The target was a cupin type-2 domain-containing protein.

Target sequence: MVKRKVLSSEGSMMLVKVELAEGFVGEIDQHPEEQLSFIEKGQVEFEVNGNKRVLKQGDTQYIPSSIKHRVKVLEECVILDMFSPIRKDLLQG

Starting antibody Fv, numbered sequentially along each chain: VH: QVQLQESGPGLVKPSQTLSLTCSFSGFSLSTSIVLVGWIRQPSGKGLEWLAYIGYRGSTYYNPSLKSRLTISKDTSKNQVSLKITSVTAADTAVYFCARISSGGPSYWGQGTLVTVSS VL: DIQMTQSTSSLSASVGDRVTITCRASQRIYRYLAWYQQKPGKAVKLLIYYGSRLSSGVPSRFSGSGSGTDYTLTISSLQQEDFATYFCQQLVGMPLTFGQGTKLEIK

The predicted pose of the binder on its target:
């Protein structure tokens, strides 16, 4: 269903790989760190501040600081999430 | 109003195939981004997840039972089915269907008892 | 497999007591955990989803908390109708495993 791995955490930048099974419904998330998400594989419905977009392989989604967002997985996916600054909460779980 | 209803045979002989059907109302399998599947509970025991099927039809099976399980979806009938092959007395349980949302509320059917007996 | 452990299989308490039921995952589950109530002859009832979200129609005396591997269900003031078995379930990895259950009994 969900696999999350910190790929890099250097300076003010962090890269996280997230693997999500089809039908996964993410909880509404919100954090002060800016996020840029890249869809490496699959298809998701990405909601940012109430606005929904369907994203597929190669698409990106920017999430401004502290803006509510949620993903719902249409097709088993791999998402690369870049954060700035580093999300310390993801280093401990 | 989301409702799920199990339909099953009640009694199955050992070595036969157990077939179950779940009918849904209040939502559509063709438009809902959720997981739908089956959980069982032997008498006096815990809950065991068996299988689920995703929005686009991907299947996920409990690895300990995978060789005997088949889950399928019929979106035109708004139904999901489970088959369990080569049943034994250990497969005697109440079988529940469920609509699972990992980050949202989940819904369960009432359960249907299946007894495996000669 | 992700194992879910409810270390207490049976718990006795009195009406009005604060009751805490614990669930431990064998690995990180990122708060994707549900709590269920099951009474004999009744459907399984969802109480809490995403570790702490109260399901619709569930009394506010129920609450969930936790992160990482350790999660709790709390009943702030036990009522007569709260007699049941309580299960946790992780929604992170296949199979979507359950804890073994904690039976809550009146003293």
């Amino acid at each position: 269903m969900v696999k999350r791995k910190v790929l890099s955490s250097e300076g003010s930048m962090m890269l996280v790989k997230v693997e999500l099974a089809e039908g996964f419904v993410g909880e509404i998330d919100q954090h002060p760190e800016e996020q840029l998400s890249f869809i490496e594989k699959g298809q998701v419905e990405f909601e940012v501040n109430g606005n929904k977009r369907v994203l597929k392989q190669g698409d990106t989604q920017y999430i401004p600081s502290s803006i509510k967002h949620r993903v719902k997985v249409l097709e088993e996916c791999v998402i690369l999430d870049m954060f700035s600054p580093i999300r310390k909460d993801l280093l401990q779980g | 109003q989301v409702q799920l209803q199990e339909s099953g045979p009640g009694l199955v002989k050992p070595s036969q195939t157990l077939s179950l059907t779940c009918s849904f109302s209040g939502f559509s399998l063709s438009t809902s981004i959720v997981l739908v599947g089956w959980i069982r509970q032997p008498s006096g025991k815990g809950l065991e997840w068996l299988a689920y099927i995703g929005y686009r039809g991907s299947t996920y099976y409990n690895p300990s039972l995978k060789s005997r399980l088949t889950i399928s979806k019929d979106t035109s009938k708004n139904q999901v089915s489970l088959k369990i092959t080569s049943v034994t007395a250990a497969d005697t349980a109440v079988y529940f269907c469920a609509r699972i949302s990992s980050g949202g509320p989940s819904y369960w059917g009432q359960g249907t008892l299946v007894t495996v007996s000669s | 497999d992700i194992q879910m452990t409810q270390s207490t299989s049976s718990l006795s308490a009195s009406v009005g007591d604060r009751v805490t039921i614990t669930c431990r995952a064998s690995q990180r589950i990122y708060r994707y955990l549900a709590w269920y109530q099951q009474k004999p002859g009744k459907a399984v009832k969802l109480l809490i989803y995403y570790g702490s979200r109260l399901s619709s129609g569930v009394p506010s005396r129920f609450s969930g908390s936790g992160s990482g591997t350790d999660y709790t269900l709390t009943i702030s003031s036990l009522q007569q109708e709260d007699f049941a078995t309580y299960f946790c379930q992780q929604l992170v990895g296949m199979p979507l495993t359950f804890g073994q259950g904690t039976k809550l009994e009146i003293k």

Nothing here was measured; every structure and outcome was predicted.

The first candidate, heavy-chain Tyr55Leu with Arg56Ala, had lower predicted affinity than the incumbent, which was the starting design. In CDR-H2, both original side chains had rested against target Leu74, and Arg56 had also made a hydrogen bond to target Gln43 and a salt bridge to Glu75. The smaller replacements kept only their backbone hydrogen bonds to target Glu22, so the lost side-chain contacts probably explained the decline.

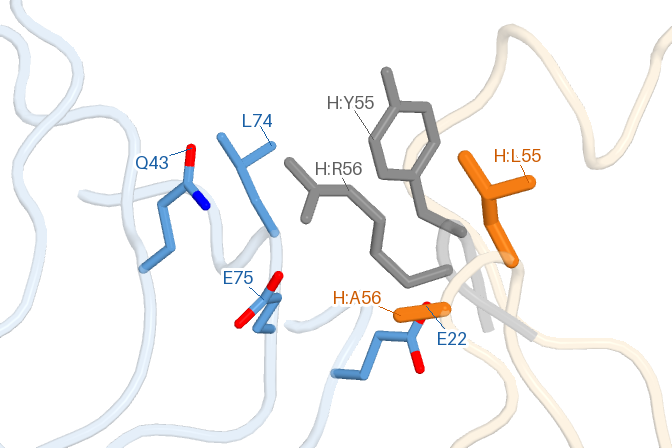
Heavy-chain Arg56Ala and Tyr55Leu are shown with target Glu22, Gln43, Leu74 and Glu75, with old side chains gray, new ones orange and target residues blue. Throughout, dashed lines are the polar contacts of just the one model drawn; the text counts only contacts that most of the models share.

With heavy-chain Val34Tyr and Gly54Asp plus light-chain Gly93Trp, the next candidate was expected to bind far more weakly than the incumbent. The original residues had only grazed target Gly23, Glu22 and Met1, respectively. Enlarging all three may have crowded the interface, but no reliable pose emerged to confirm this.

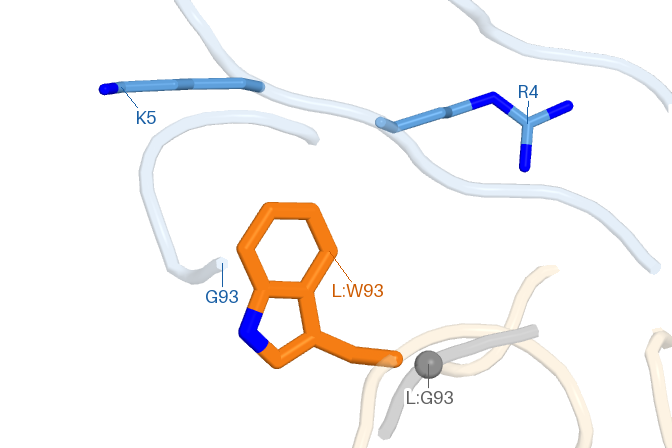
Light-chain Gly93Trp is shown with target Arg4, Lys5 and Gly93, with the old binder overlaid on the new pose.

Heavy-chain Tyr55His with Gly103His was predicted to leave the antibody far less able to bind. Tyr55 had touched target Leu74, while Gly103 in CDR-H3 had shared a backbone hydrogen bond with target Val25. Histidine cannot adopt all of glycine's backbone shapes, but the candidate's placement was too uncertain to blame either edit.

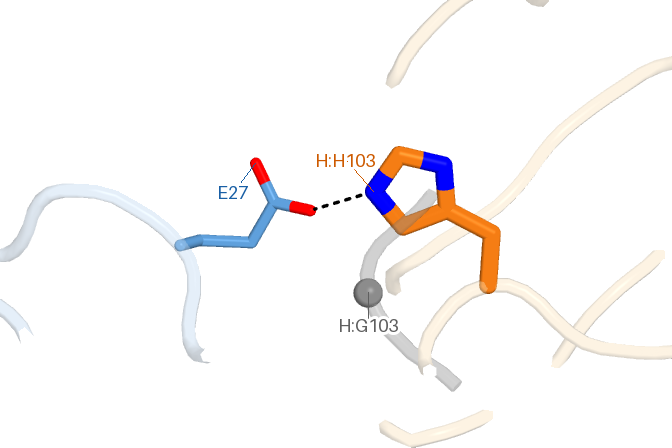
Heavy-chain Gly103His is shown with target Glu27, with the old binder overlaid on the new pose.

Heavy-chain Val34Ala with light-chain Arg53Leu and Val92Ile showed much poorer predicted binding. Arg53 had formed a salt bridge with target Glu27, which leucine could not supply, and Val92 had bonded through its backbone to target Met1 and Val2. Without a dependable pose, the cause remained open.

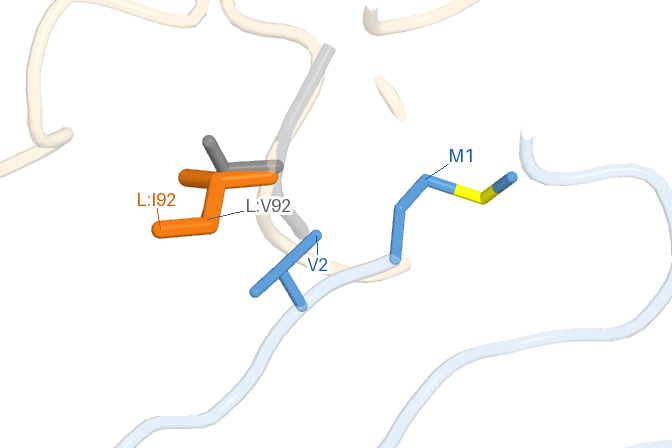
Light-chain Val92Ile is shown with target Met1 and Val2.

Carrying light-chain Tyr30Phe, the modelled complex appeared more stable than the incumbent's. This CDR-L1 ring still lay against target Arg4, but now also met the target's terminal Gly93 and shared a backbone hydrogen bond with it. Heavy-chain Leu35, Ser58 and Tyr60 gained contacts with target Glu22. Removing the hydroxyl perhaps let the target's tail settle closer. This candidate became the incumbent.

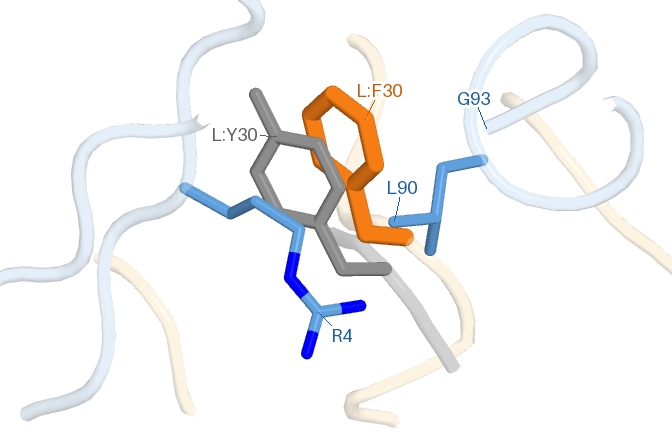
Light-chain Tyr30Phe is shown with target Arg4, Leu90 and Gly93, with the old binder overlaid on the new pose.

For heavy-chain Ile100Phe and Ser101Asp with light-chain Leu96Gln, the computed verdict was far worse. Asp101 gained packing against target Val25 and a salt bridge to Arg70. However, neither Phe100 nor Gln96 held a lasting contact, and target Met1 lost its packing against light-chain Leu96 and heavy-chain Leu35. The new charge pair apparently could not repay the loss around that nonpolar methionine.

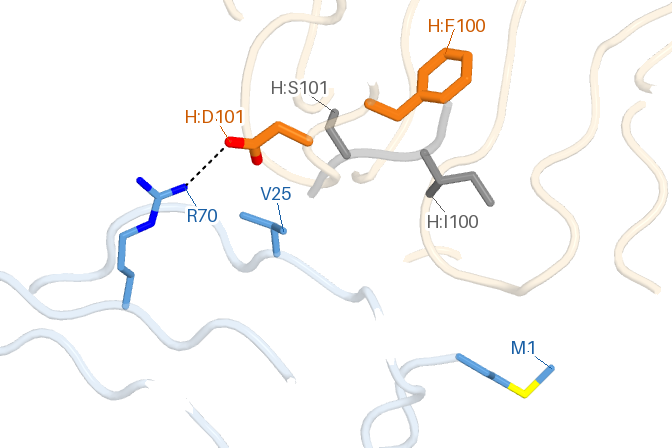
Heavy-chain Ser101Asp and Ile100Phe are shown with target Met1, Val25 and Arg70.

The candidate with heavy-chain Gly54Asp, Tyr60Arg and Ser102Leu had far lower predicted affinity than the incumbent. Tyr60 had lain across target Ala21, Glu22 and Glu76, hydrogen bonding to the latter two. Removing that ring and putting an acid near target Glu22 were both plausible liabilities, although the complex could not be modelled with confidence.

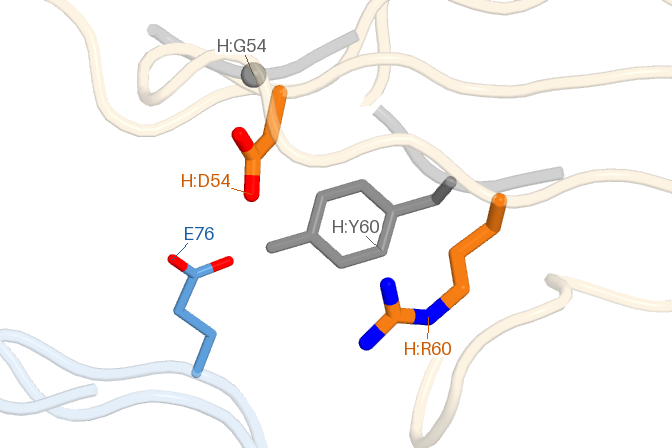
Heavy-chain Tyr60Arg and Gly54Asp are shown with target Glu76, with the old binder overlaid on the new pose.

With heavy-chain Tyr55Phe and Ile100Ser plus light-chain Val92Gly, the antibody was expected to bind more tightly than the incumbent. Phe55 kept the ring against target Leu74 and made a backbone hydrogen bond to Glu22. Ser100 packed against target Met1, which isoleucine had only brushed. Gly92 gave up a backbone bond to that methionine, but light-chain Leu91 formed one instead, and light-chain Phe30 reached target Leu90. Smaller residues may have helped seat the target's N-terminus, though no edit could be credited alone. All three were carried forward.

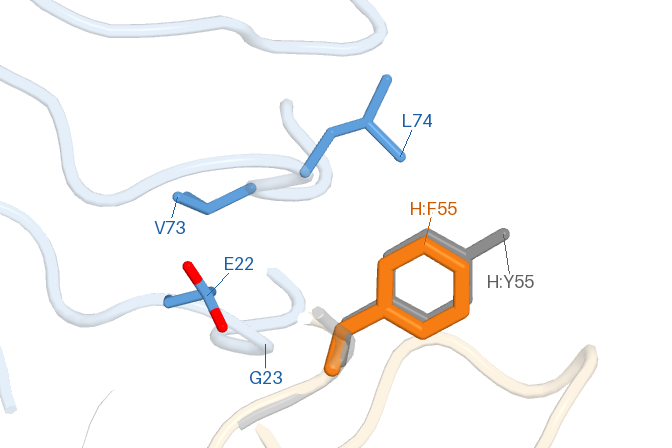
Heavy-chain Tyr55Phe is shown with target Glu22, Gly23, Val73 and Leu74.

Heavy-chain Ser58Ile with Ser101Arg was predicted to leave the antibody much less able to bind. Ser58 had held target Glu22 through both backbone and side-chain hydrogen bonds; isoleucine, which has no hydroxyl, lost both and leaned on target Glu76 instead. Arg101 merely skimmed target Gly23 and Val25, and heavy-chain Phe55 parted from target Leu74. The loosened hold on Glu22 was a likely contributor.

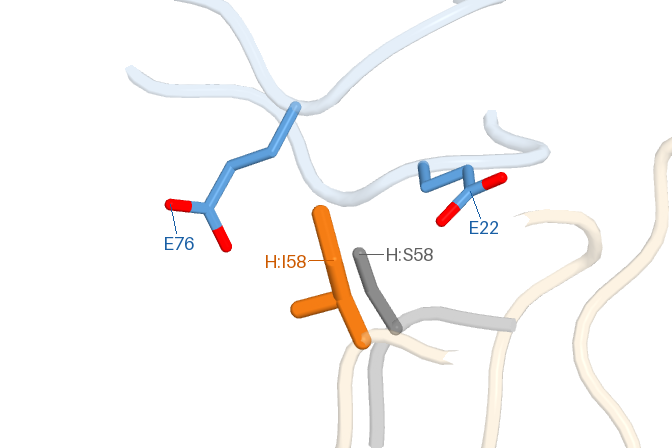
Heavy-chain Ser58Ile is shown with target Glu22 and Glu76.

Heavy-chain Leu35Ala, Arg56Asn and Tyr60Phe together showed far poorer predicted binding. The edits shortened a leucine that had covered target Met1, Glu22 and Gly23, removed the charge paired with target Glu75, and deleted the hydroxyl that had bonded to target Glu22 and Glu76. Any of these could have mattered, and no trustworthy pose resulted.

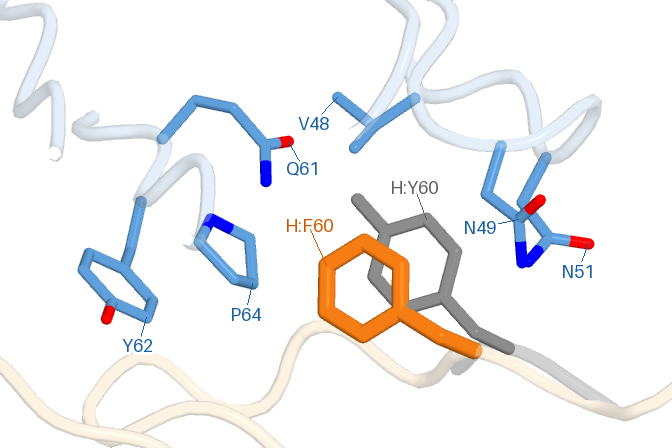
Heavy-chain Tyr60Phe is shown with target Val48, Asn49, Asn51, Gln61, Tyr62 and Pro64, with the old binder overlaid on the new pose.

Carrying heavy-chain Tyr60Arg with light-chain Tyr50Lys and Arg53Lys, the modelled complex appeared less stable than the incumbent's. Arg60 formed a salt bridge with target Glu76 but surrendered tyrosine's contacts with Ala21 and Glu22. Lys50 lost the packing against target Glu27, while Lys53 kept its own but dropped a hydrogen bond to the backbone of target Ile28. Even beside acidic residues, extra positive charge seemed a poor exchange for well-seated rings.

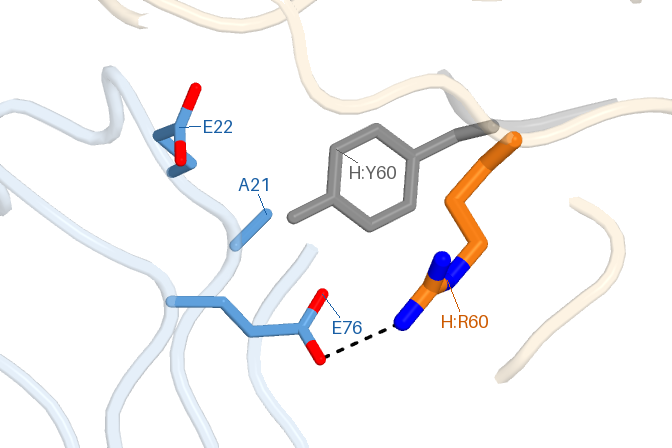
Heavy-chain Tyr60Arg is shown with target Ala21, Glu22 and Glu76.

For heavy-chain Gly104Pro alone, the computed verdict was far worse. Neither residue touched the target consistently, yet heavy-chain Phe55 lost target Leu74, and light-chain Phe30 and Tyr50 lost target Leu90 and Glu27, respectively. Proline restricts the backbone, so it may have reshaped CDR-H3 and shifted how both chains met the target.

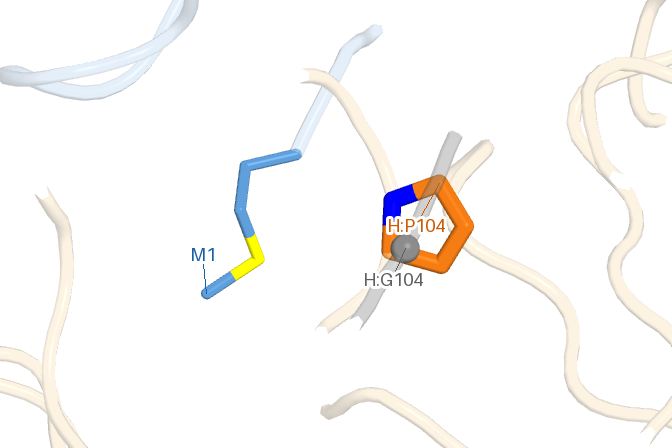
Heavy-chain Gly104Pro is shown with target Met1.

The heavy-chain Gly54Lys candidate had far lower predicted affinity than the incumbent. Glycine had only brushed target Glu22, and although lysine offered a complementary charge, no convincing pose was found. This single edit suggested that space or backbone freedom mattered more here than charge.

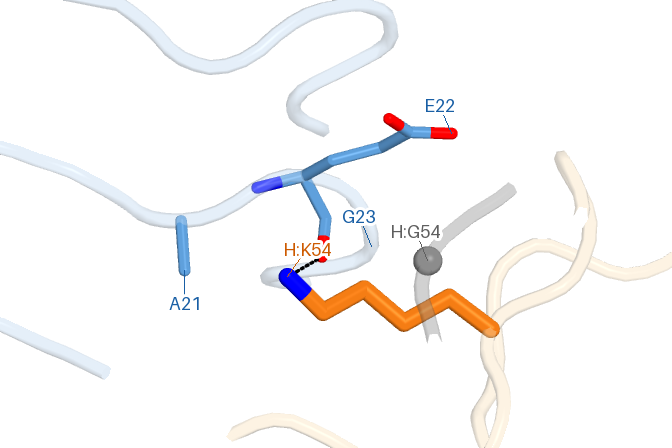
Heavy-chain Gly54Lys is shown with target Ala21, Glu22 and Gly23.

With heavy-chain Ser101Gln and light-chain Met94Phe, the antibody was expected to bind more tightly than the incumbent. Both original residues had made only glancing contact. Gln101 now shared a backbone hydrogen bond with target Val25, and Phe94 packed against target Met1 and Ala21. The ring plausibly suited that nonpolar patch, while glutamine may have influenced loop shape. Their contributions were not separated, and both joined the incumbent.

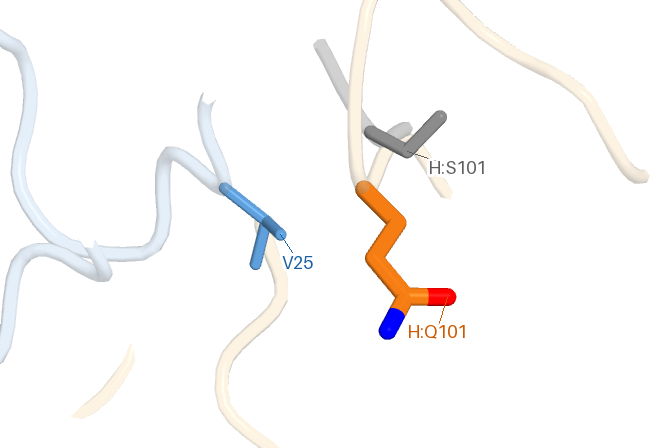
Heavy-chain Ser101Gln is shown with target Val25.

Light-chain Tyr49Arg with Leu96Ile was predicted to leave the antibody about as able to bind as before. Arg49, in the framework, added a salt bridge to target Glu27, and Ile96 preserved contact with target Met1. That methionine gained heavy-chain Tyr60 as a neighbour but lost heavy-chain Leu35 and Tyr52. Gains and losses may have cancelled, and the incumbent stayed.

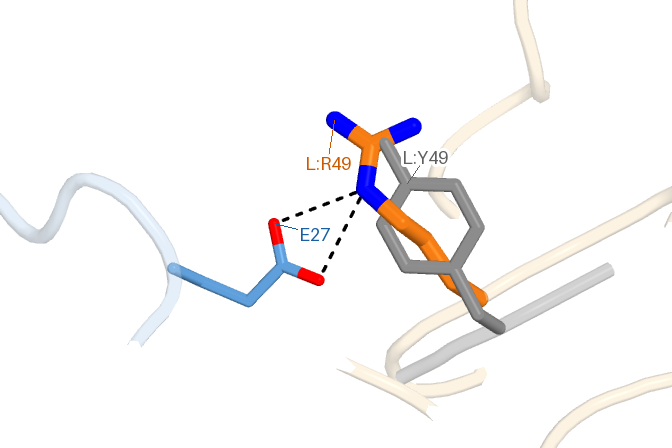
Light-chain Tyr49Arg is shown with target Glu27.

Heavy-chain Ile33Pro with Gln101Asn showed much poorer predicted binding. Ile33 in CDR-H1 had nestled among target Gly23, Val25, Lys72 and Leu74, whereas proline only grazed Gly23 and Lys72. Asn101 lost the backbone bond to target Val25, and heavy-chain Phe55 and Arg56 also shed contacts. The disturbance seemed to extend across all three heavy-chain loops.

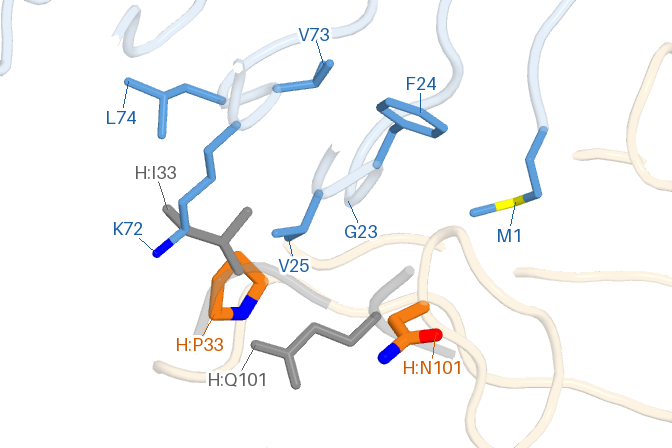
Heavy-chain Ile33Pro and Gln101Asn are shown with target residues including Met1, Gly23, Val25, Lys72 and Leu74.

Carrying heavy-chain Ile33Asp and Gly54Ser, the modelled complex appeared far less stable than the incumbent's. Ser54 gained a hydrogen bond to target Glu22, but Asp33 scarcely met the patch isoleucine had covered, and heavy-chain Leu35 lost target Met1, Glu22 and Gly23. A carboxylate probably suited that largely nonpolar contact poorly, even near target Lys72, though serine may have shared the blame.

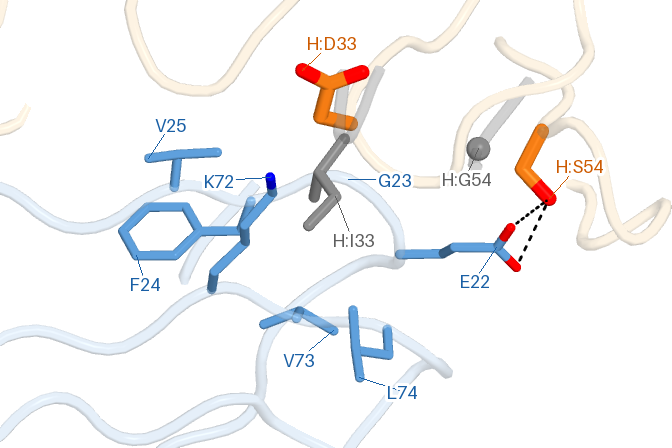
Heavy-chain Ile33Asp and Gly54Ser are shown with target residues including Glu22, Gly23, Val25, Lys72 and Leu74.

The best design overall carried heavy-chain Tyr55Phe, Ile100Ser and Ser101Gln with light-chain Tyr30Phe, Val92Gly and Met94Phe. It was predicted to bind far better than the starting antibody, and its interface was modelled with confidence.

Final sequence: VH: QVQLQESGPGLVKPSQTLSLTCSFSGFSLSTSIVLVGWIRQPSGKGLEWLAYIGFRGSTYYNPSLKSRLTISKDTSKNQVSLKITSVTAADTAVYFCARSQSGGPSYWGQGTLVTVSS VL: DIQMTQSTSSLSASVGDRVTITCRASQRIFRYLAWYQQKPGKAVKLLIYYGSRLSSGVPSRFSGSGSGTDYTLTISSLQQEDFATYFCQQLGGFPLTFGQGTKLEIK

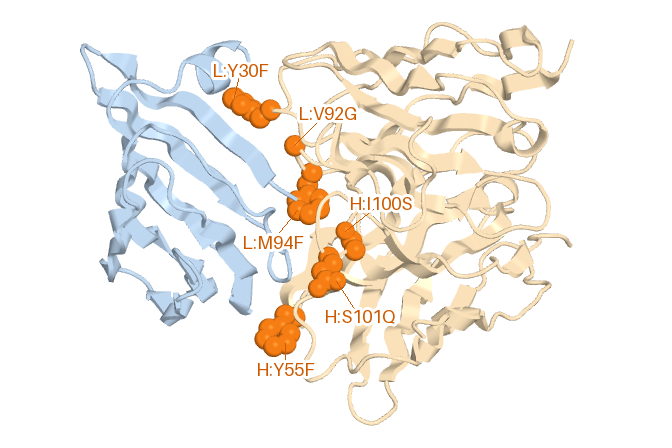
The whole final complex is shown with the target pale blue, the binder pale orange and the side chains that differ from the start as orange spheres.

Taken together, the predictions favored a binder that held target Glu22 with the backbone of heavy-chain residues 55 to 58 and the hydroxyls of heavy-chain Ser58 and Tyr60. Beside these, they favored nonpolar heavy-chain Ile33 and aromatic Phe55 against target Leu74, with the long, positive heavy-chain Arg56 reaching target Gln43 and Glu75. Target Met1 appeared best served by a hydrophobic surround of heavy-chain Leu35 and Tyr52 and light-chain Leu91, Phe94 and Leu96, with small residues at heavy-chain 100 and light-chain 92. Heavy-chain Gln101 supplied a backbone bond to target Val25, and light-chain Tyr49, Tyr50 and Arg53 met target Glu27. The only gain traceable to a single edit came from phenylalanine at light-chain 30, against target Arg4 and the target's C-terminal tail.

The predictions argued most directly against lysine at heavy-chain 54 and proline at heavy-chain 104, where glycine was preferred despite making little or no contact. Less certainly, because those edits came in groups, they disfavored acid or proline at heavy-chain 33, shortening heavy-chain Arg56, removing the hydroxyls around target Glu22, and trading established packing for a new salt bridge.